# Nanobody edits at the surface of a Vibrio DUF1840 protein

This site on a DUF1840 domain-containing protein from Vibrio poses a mixed chemical problem. A binder has to cover hydrophobic side chains on the target's strands while accommodating nearby backbone groups and an arginine, which are costly to take out of water without a polar partner. All structures and effects on binding described here are computed, not measured.

Target sequence: MLVIFSCKNHASVIMFGDIAQEMIRMMGHSGTVPSAILSPNIPEALEKLKSALENEKIQYLNNIETHEEDEGSEQPVSIFIRAYPLLELLNSAAEGECDVMWDTL

Starting nanobody: EVQLVESGGGLVQAGGSLRLSCAASGFTVSKLYMYWYRQAPGKQRVVVASINPNGIIDYSNSVKGRFTISRDNAKNTVYLQMNSLKPEDTAVYYCARVKTGKGGADLHWGQGTQVTVSS

Co-folded model of the target and the binder:
């Protein structure tokens, strides 16, 4: 399935549903679809997502330095790149004090 | 005057390959979300591959490792390379584009192209 993230002041962002739910959980939400985060809570959700993604990036970089890394999982840099459009939408919603909603497409 | 025209479908033996094309007009493929969907007989239409404006590519688990989505911006065309085809891949394949705006999305479909994989 596809999930669409929407707010009034930014173009919507679309992801595959499993990736979207991972991002939603990183924001500190249950992962339920459809759902929303109200505007007062967007700054905290944005910071939680940024922190979770930064931790993934740091762990990936530490594994590269060992020269014996196993690549058996999704690359943390890849997930950070996939999250960037959602980060832009959340930042715009925080600045504009807009609710963020998501649903299946 | 948005148009999406799929081609390249046909009959192929299991293990074979096909390349689908989606020729687009009325919009620029590199600026929108582009999808391949398929609809098997008696089933709902499901997404199998995507490429977004940032060039991020995703696949459903059922086709990952076997199918490759790509685009040629000069030809305004999206492709689906299908390898290691199975009878379960038999479906009508649709190209779709999604134009996102503030608070919403606008979806357009092509006419579809039949892919039949014989065992």
């Amino acid at each position: 399935m596809l999930v669409i993230f929407s707010c009034k002041n930014h173009a919507s962002v679309i992801m595959f549903g499993d990736i979207a739910q991972e991002m939603i959980r990183m924001m500190g939400h249950s992962g339920t679809v459809p759902s929303a985060i109200l505007s007062p809570n967007i700054p905290e959700a944005l910071e939680k997502l940024k922190s979770a993604l930064e931790n993934e990036k740091i762990q990936y970089l530490n594994n590269i330095e060992t020269h014996e890394e196993d690549e058996g999982s999704e690359q943390p840099v890849s997930i950070f790149i996939r999250a960037y459009p959602l980060l832009e939408l959340l930042n715009s919603a925080a600045e504009g004090e807009c609710d963020v909603m998501w649903d299946t497409l | 005057e948005v148009q999406l025209v799929e081609s390249g479908g046909g009959l192929v033996q299991a293990g074979g390959s096909l390349r689908l094309s989606c020729a687009a007009s009325g919009f620029t493929v590199s600026k929108l979300y582009m999808y391949w969907y398929r609809q098997a007989p008696g089933k709902q239409r499901v997404v199998v591959a995507s490429i977004n404006p940032n060039g991020i590519i995703d696949y459903s688990n059922s086709v990952k490792g076997r199918f490759t989505i790509s685009r040629d911006n000069a030809k305004n065309t999206v492709y689906l390379q299908m390898n290691s085809l199975k009878p379960e891949d038999t479906a009508v394949y649709y190209c779709a584009r999604v134009k996102t705006g503030k608070g919403g999305a606008d979806l357009h479909w092509g006419q579809g192209t039949q892919v039949t994989v014989s065992s």

Numbering runs sequentially along each chain and follows no antibody scheme. In the starting model, the binder's CDR1 loop meets target Leu2 and Ile14, and framework Val47 rests on target Leu2 and Phe16. CDR2 spans target Phe16 and the helical residues Ile81 and Arg82, while CDR3 follows the target loop from Cys7 to Ser12. Each trial edits the running best, initially this design.

Trial 1. The CDR2 edits are serine 50 to asparagine and asparagine 54 to serine. Ser50 rests on target Phe16, and Asn54 grazes target Pro85. Predicted affinity following these edits turns out lower. The variant cannot be placed reliably, so its contacts are unknown. A larger polar group at position 50 may fit poorly against the phenyl ring.

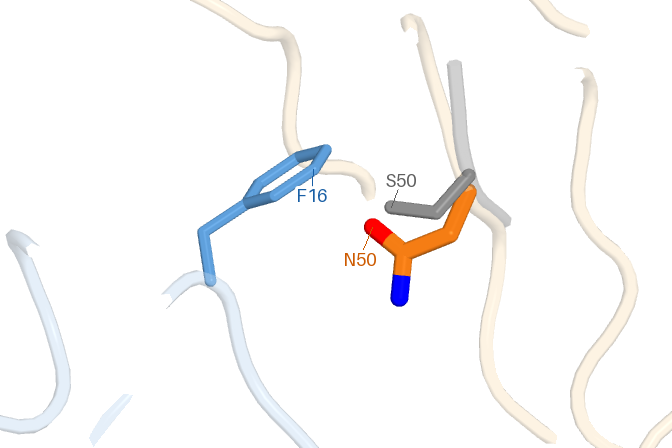
Serine 50 to asparagine beside target Phe16, with the old side chain gray, the new one orange and target residues blue. In every panel, a dashed line is a polar contact in that particular model; the text counts only contacts that most of the models share.

Trial 2. Tyrosine 33 to asparagine in CDR1 accompanies glycine 101 to proline in CDR3. Tyr33 lies against target Ile14 and hydrogen-bonds to its backbone, while the Gly101 backbone bonds to target Ser12. This variant is predicted to bind the target far worse. No dependable pose emerges. Either edit could be responsible, since asparagine lacks tyrosine's reach and proline has no backbone NH to donate.

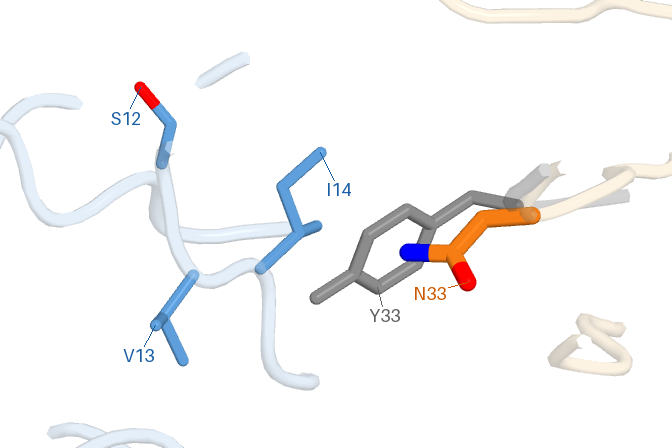
Tyrosine 33 to asparagine, with target Ser12, Val13 and Ile14.

Trial 3. CDR3 receives lysine 102 to aspartate and glycine 103 to leucine. Lys102 lies along target Lys8, Asn9 and His10, and Gly103 pairs backbone to backbone with target Cys7. Against the running best, the variant is expected to lose heavily on binding. Its placement is uncertain. Leucine may crowd the backbone pairing, and the short aspartate may cover less of the loop.

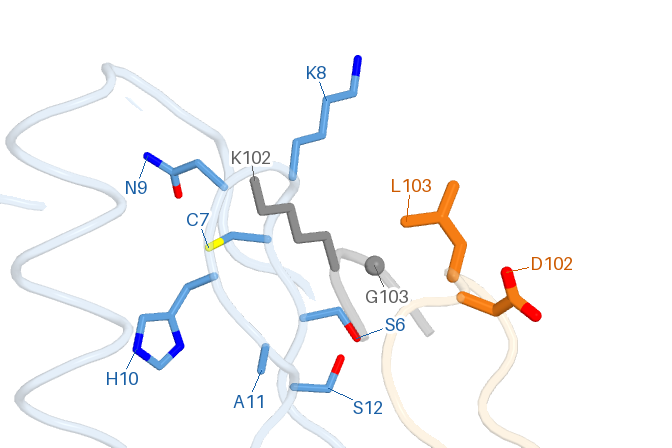
Lysine 102 to aspartate and glycine 103 to leucine, overlaid on the earlier pose beside target Ser6 through Ser12.

Trial 4. The edits are aspartate 58 to tyrosine and lysine 102 to asparagine. Asp58, in CDR2, touches target Phe16 and forms a salt bridge with target Arg82; Lys102 contacts the target loop. The predicted consequence is that binding worsens sharply. The new contacts are unresolved, but neutral tyrosine cannot keep the salt bridge, a plausible cost.

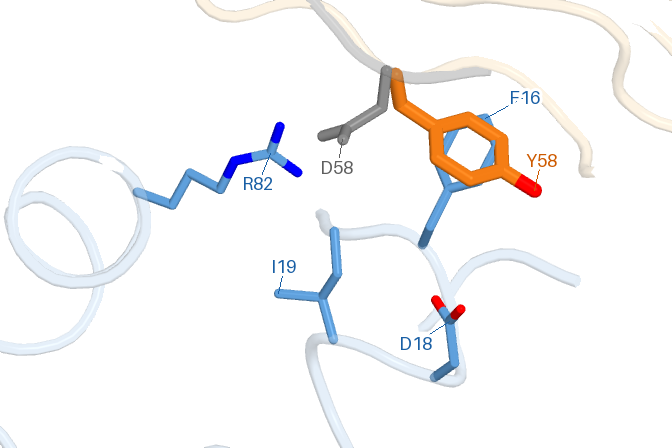
Aspartate 58 to tyrosine, overlaid on the earlier pose near target Phe16 and Arg82.

Trial 5. Tyrosine 59 to phenylalanine is paired with glycine 101 to alanine. Tyr59, in CDR2, only brushes target Phe16, and Gly101 bonds to target Ser12 through its backbone. Computed binding for this pair is essentially unaltered, and neither edit is kept. Phe59 remains peripheral and Ala101 makes the same hydrogen bonds, suggesting that position 101 has room for a side chain.

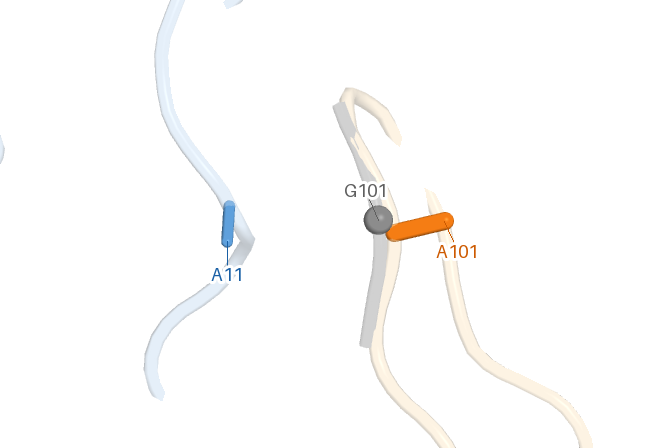
Glycine 101 to alanine beside target Ala11.

Trial 6. The edits are tyrosine 33 to threonine and, in CDR3, alanine 105 to serine. Tyr33 covers and hydrogen-bonds to target Ile14, whereas Ala105 scarcely reaches target Ile4 and Leu105. Modelled affinity shows a steep decline from the running best. No reliable complex results. Threonine is probably too short to replace the tyrosine, though the serine may also contribute.

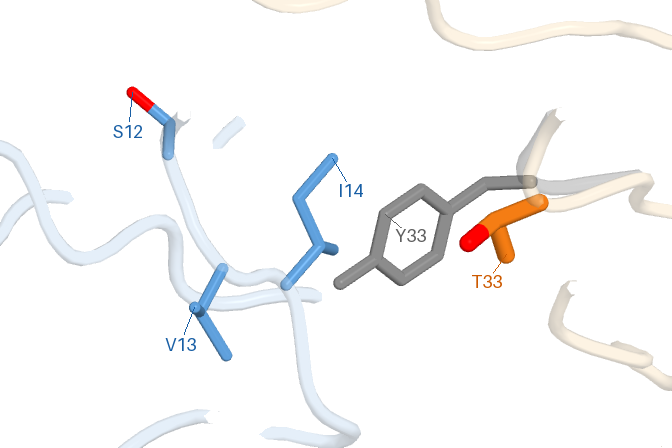
Tyrosine 33 to threonine, overlaid on the earlier pose with target Ser12, Val13 and Ile14.

Trial 7. Aspartate 58 to tryptophan and glycine 101 to valine alter the salt-bridge partner of target Arg82 and a backbone partner of target Ser12. Predicted affinity turns out much lower. The binding geometry is unsettled. Since position 101 accepts alanine, suspicion leans toward the bulky, uncharged tryptophan, although branched valine is not cleared.

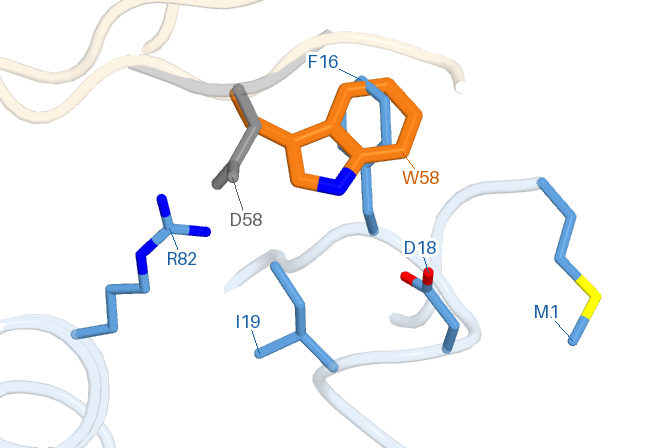
Aspartate 58 to tryptophan, overlaid on the earlier pose near target Phe16, Ile19 and Arg82.

Trial 8. Valine 98 to isoleucine and alanine 105 to valine enlarge two CDR3 side chains. Val98 sits against target Ile14 and Leu105, and Ala105 skims target Ile4 and Leu105. The variant is predicted to bind the target worse. Its contacts cannot be assigned. Both residues suit a hydrophobic patch chemically, so the difficulty may lie in their shape.

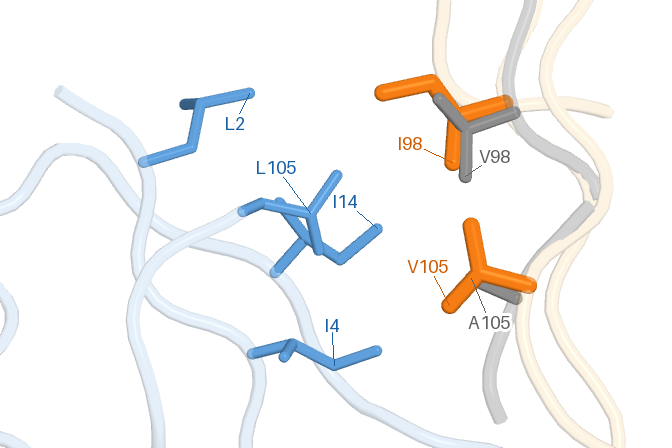
Valine 98 to isoleucine and alanine 105 to valine among target Leu2, Ile4, Ile14 and Leu105.

Trial 9. Tyrosine 33 to leucine joins aspartate 58 to tyrosine. Tyr33 engages target Ile14, and Asp58 engages target Phe16 and Arg82. Against the running best, the pair loses by a wide margin on predicted binding. No trustworthy pose is found. Both replacements could still pack, so the likely deficit is polar: the hydrogen bond, the salt bridge or both.

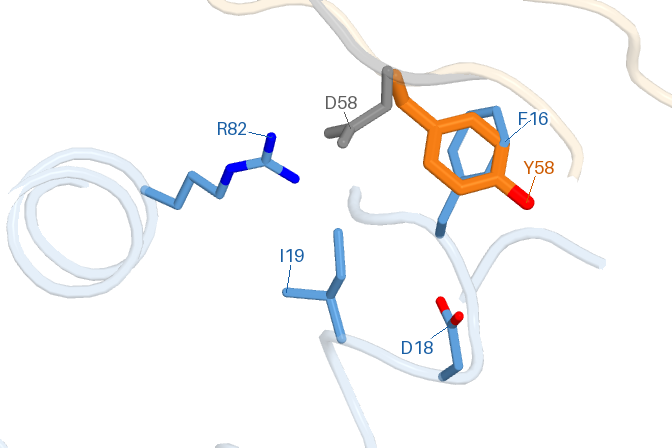
Aspartate 58 to tyrosine, superimposed on the earlier pose with target Phe16, Asp18, Ile19 and Arg82.

Trial 10. Tyrosine 33 to arginine and aspartate 58 to serine replace the same partners of target Ile14, Phe16 and Arg82. In the prediction, binding worsens greatly. The arrangement is again uncertain. Polarity alone seems insufficient, as flexible arginine is a poor copy of an aromatic ring and serine offers no negative charge.

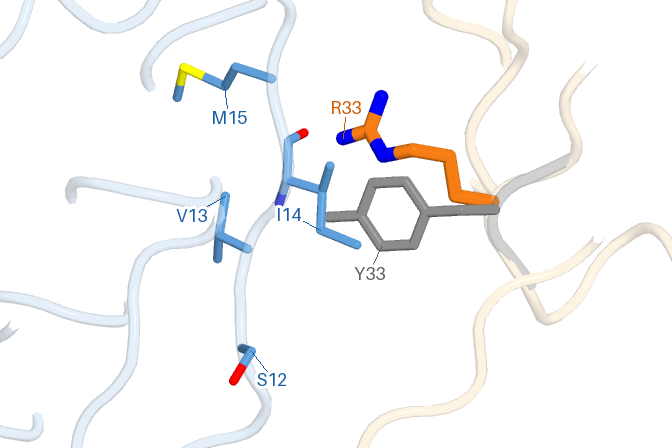
Tyrosine 33 to arginine, overlaid on the earlier pose along target Ser12 through Met15.

Trial 11. The edits are isoleucine 56 to valine in CDR2 and threonine 100 to leucine in CDR3. Ile56 leans on target Ile81 and Arg82. Thr100 touches target Ser12 and Ile14 and hydrogen-bonds to the Ser12 backbone. Computed binding is far weaker. With no clear pose to inspect, reduced helix coverage and loss of the threonine hydroxyl are both plausible causes.

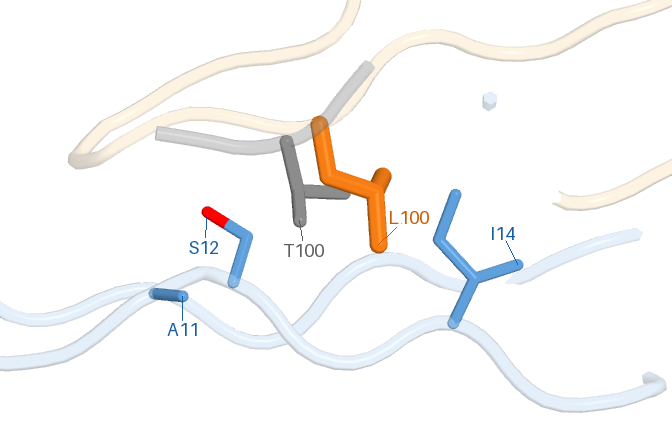
Threonine 100 to leucine, with target Ala11, Ser12 and Ile14.

Trial 12. Leucine 32 to asparagine accompanies glycine 101 to isoleucine. Leu32, in CDR1, makes no persistent contact, and the Gly101 backbone bonds to target Ser12. Modelled affinity shows an improvement, and both edits enter the running best. Asn32 also lacks a lasting contact, and Ile101 keeps the backbone bonds. Elsewhere, Tyr33 loses its hydrogen bond to target Ile14, and Lys102 leaves target Lys8. These contacts do not explain the gain, and neither edit can be credited alone.

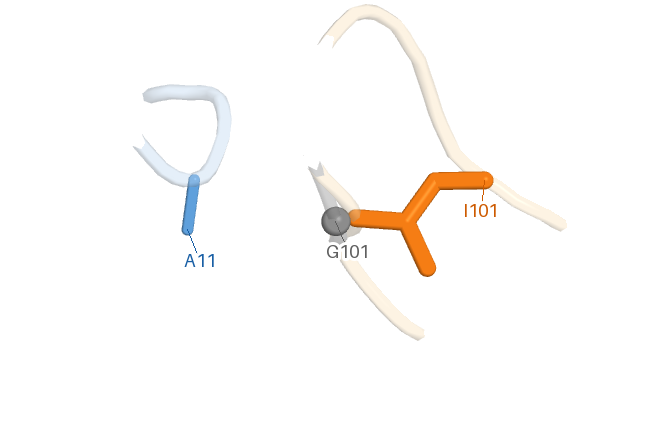
Glycine 101 to isoleucine beside target Ala11.

Trial 13. Isoleucine 56 to serine is combined with glycine 103 to histidine. Ile56 covers target Ile81 and Arg82, and Gly103 bonds to the backbone of target Cys7. Predicted affinity turns out far lower. The variant has no well-defined placement. Serine probably gives up hydrophobic contact with the helix, while histidine may obstruct the close approach that glycine allows.

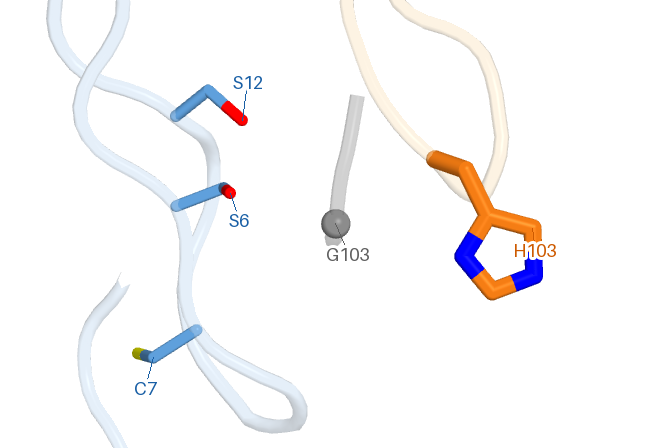
Glycine 103 to histidine, overlaid on the earlier pose near target Ser6, Cys7 and Ser12.

Trial 14. The edits are threonine 100 to isoleucine and isoleucine 101 to leucine. In the running best, Thr100 rests against target Ser12 and Ile14, and the Ile101 backbone bonds to that serine. This variant is expected to bind the target worse. Its contacts are undetermined. Isoleucine keeps threonine's branching but replaces the hydroxyl with a larger nonpolar group, which may sit poorly beside the target backbone.

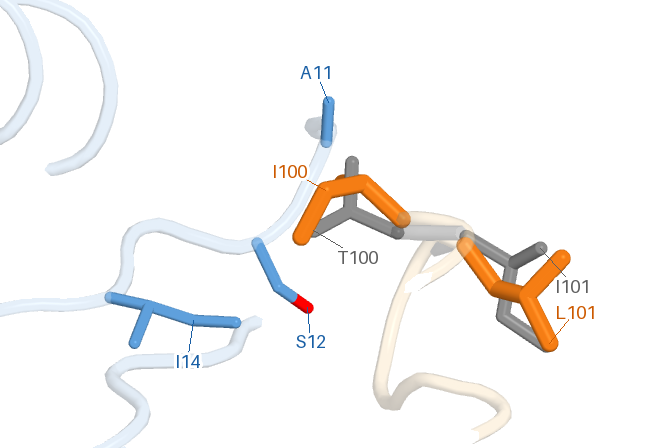
Threonine 100 to isoleucine and isoleucine 101 to leucine, with target Ala11, Ser12 and Ile14.

Trial 15. Lysine 102 to proline comes with alanine 105 to tyrosine. Lys102 now touches target Asn9 and His10, while Ala105 hardly reaches target Ile4 and Leu105. Against the running best, the pair wins by a wide margin on predicted binding, and both edits are carried forward. Pro102 sits on target His10 and Ala11, and Tyr105 covers target Ile4 and Leu105. Tyr33 and Thr100 regain their hydrogen bonds to the target backbone, although Val98 loses contact with target Leu105. The aromatic ring may fill space that alanine leaves empty, and proline may steady CDR3, but their shares cannot be separated.

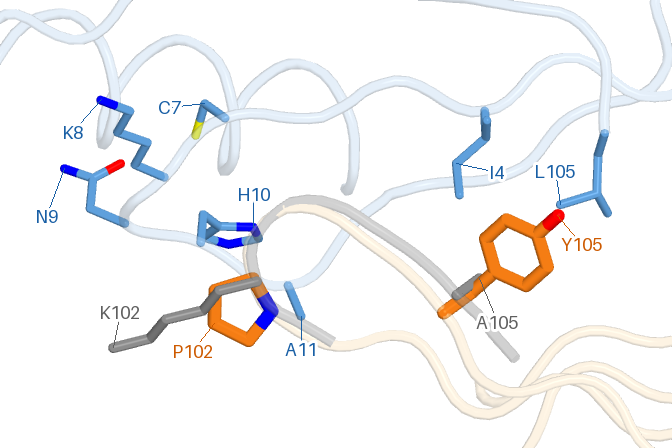
Lysine 102 to proline and alanine 105 to tyrosine, with target Ile4, Cys7 through Ala11, and Leu105.

Trial 16. The edits are isoleucine 56 to asparagine and proline 102 to methionine. Ile56 contacts target Ile81 and Arg82, and Pro102 contacts target His10 and Ala11. The predicted consequence is that binding worsens sharply. Asn56 only grazes the helix, while Met102 touches target Asn9 and His10, as lysine did. Lost helix packing, a looser CDR3 or both could account for the decline.

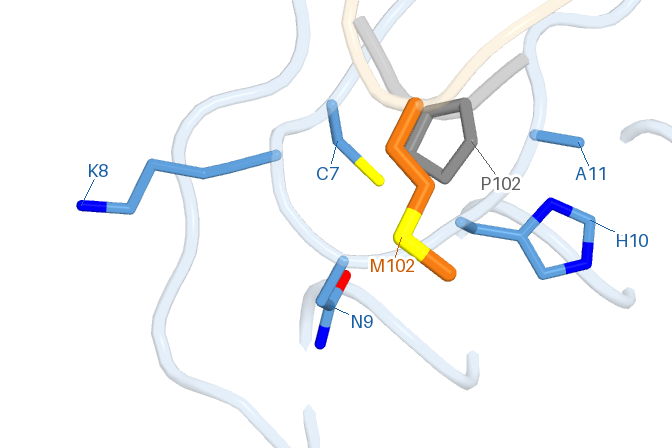
Proline 102 to methionine along target Cys7 through Ala11.

Trial 17. Tyrosine 35 to phenylalanine is paired with aspartate 58 to asparagine. Tyr35, in CDR1, rests on target Leu2, and Asp58 meets target Phe16 and Arg82. Computed binding is much weaker. No convincing pose is obtained. Both edits nearly preserve shape, which points toward the lost charge at position 58, although the missing Tyr35 hydroxyl may matter too.

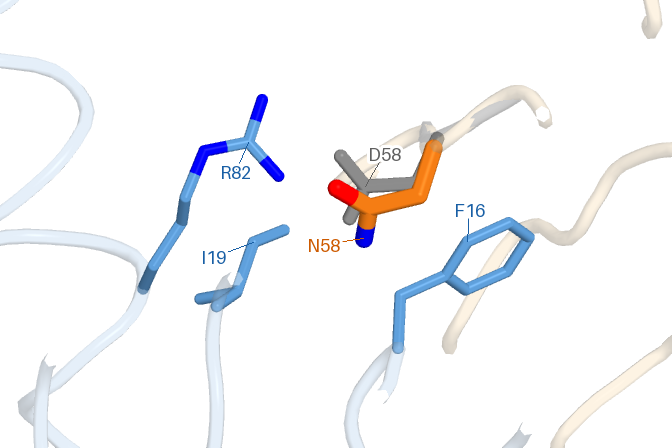
Aspartate 58 to asparagine, overlaid on the earlier pose near target Phe16, Ile19 and Arg82.

Trial 18. Tyrosine 59 to phenylalanine returns, with isoleucine 101 to leucine. Tyr59 lightly touches target Phe16, and the Ile101 backbone bonds to target Ser12. Modelled affinity shows no real departure from the running best, which is retained. Both new residues keep those contacts, though Tyr33 loses its hydrogen bond to target Ile14. The tolerance of Leu101 here suggests that the loss in trial 14 owes more to position 100.

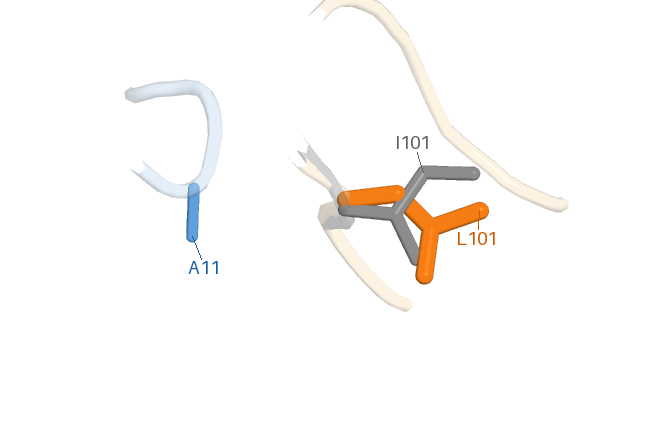
Isoleucine 101 to leucine beside target Ala11.

Trial 19. CDR3 receives glycine 104 to proline and tyrosine 105 to leucine. The Gly104 backbone hydrogen-bonds to target Ser12, and Tyr105 lies over target Ile4 and Leu105. Predicted affinity turns out far lower. The variant cannot be positioned with confidence. Proline may distort the backbone that meets the serine, and leucine may cover the patch less fully than a ring.

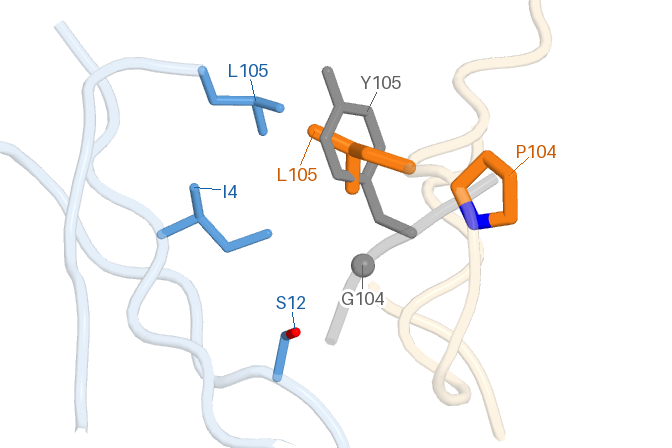
Glycine 104 to proline and tyrosine 105 to leucine, overlaid on the earlier pose with target Ile4, Ser12 and Leu105.

The overall best is the design from trial 15, which carries leucine 32 to asparagine, glycine 101 to isoleucine, lysine 102 to proline and alanine 105 to tyrosine. It is predicted to bind far better than the start, and its interface is modelled with moderate confidence.

Final nanobody: EVQLVESGGGLVQAGGSLRLSCAASGFTVSKNYMYWYRQAPGKQRVVVASINPNGIIDYSNSVKGRFTISRDNAKNTVYLQMNSLKPEDTAVYYCARVKTIPGGYDLHWGQGTQVTVSS

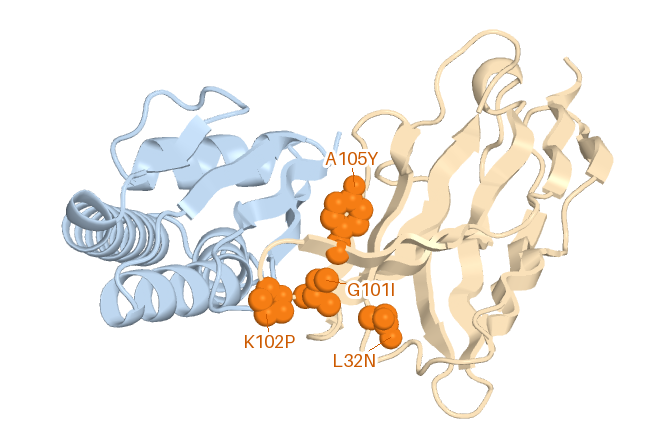
The whole final complex, with the target pale blue, the binder pale orange and side chains that differ from the start as orange spheres.

The predictions favor a binder that covers the target's hydrophobic patches while keeping its polar groups paired. Because every trial combines edits, preferences at single positions remain inferences. Coverage comes from binder Tyr33 and Val98 on target Ile14, Ile56 on the target helix, and Tyr105 on target Ile4 and Leu105. Binder Tyr35, Val47 and Ser50 complete the surface over target Leu2 and Phe16. The favored polar partners are a negative charge at position 58 for target Arg82 and a threonine hydroxyl at 100 for the backbone of target Ser12.

Along the target loop, the predictions favor proline at binder position 102 and glycines at 103 and 104, whose backbones bond to target Cys7 and Ser12. Position 101 also works through its backbone and accepts alanine, isoleucine or leucine. The edits to avoid, on these predictions, are those that remove the ring at 33, neutralize 58, shorten 56 or make it polar, put a purely hydrophobic side chain at 100, or add bulk or rigidity at 103 and 104.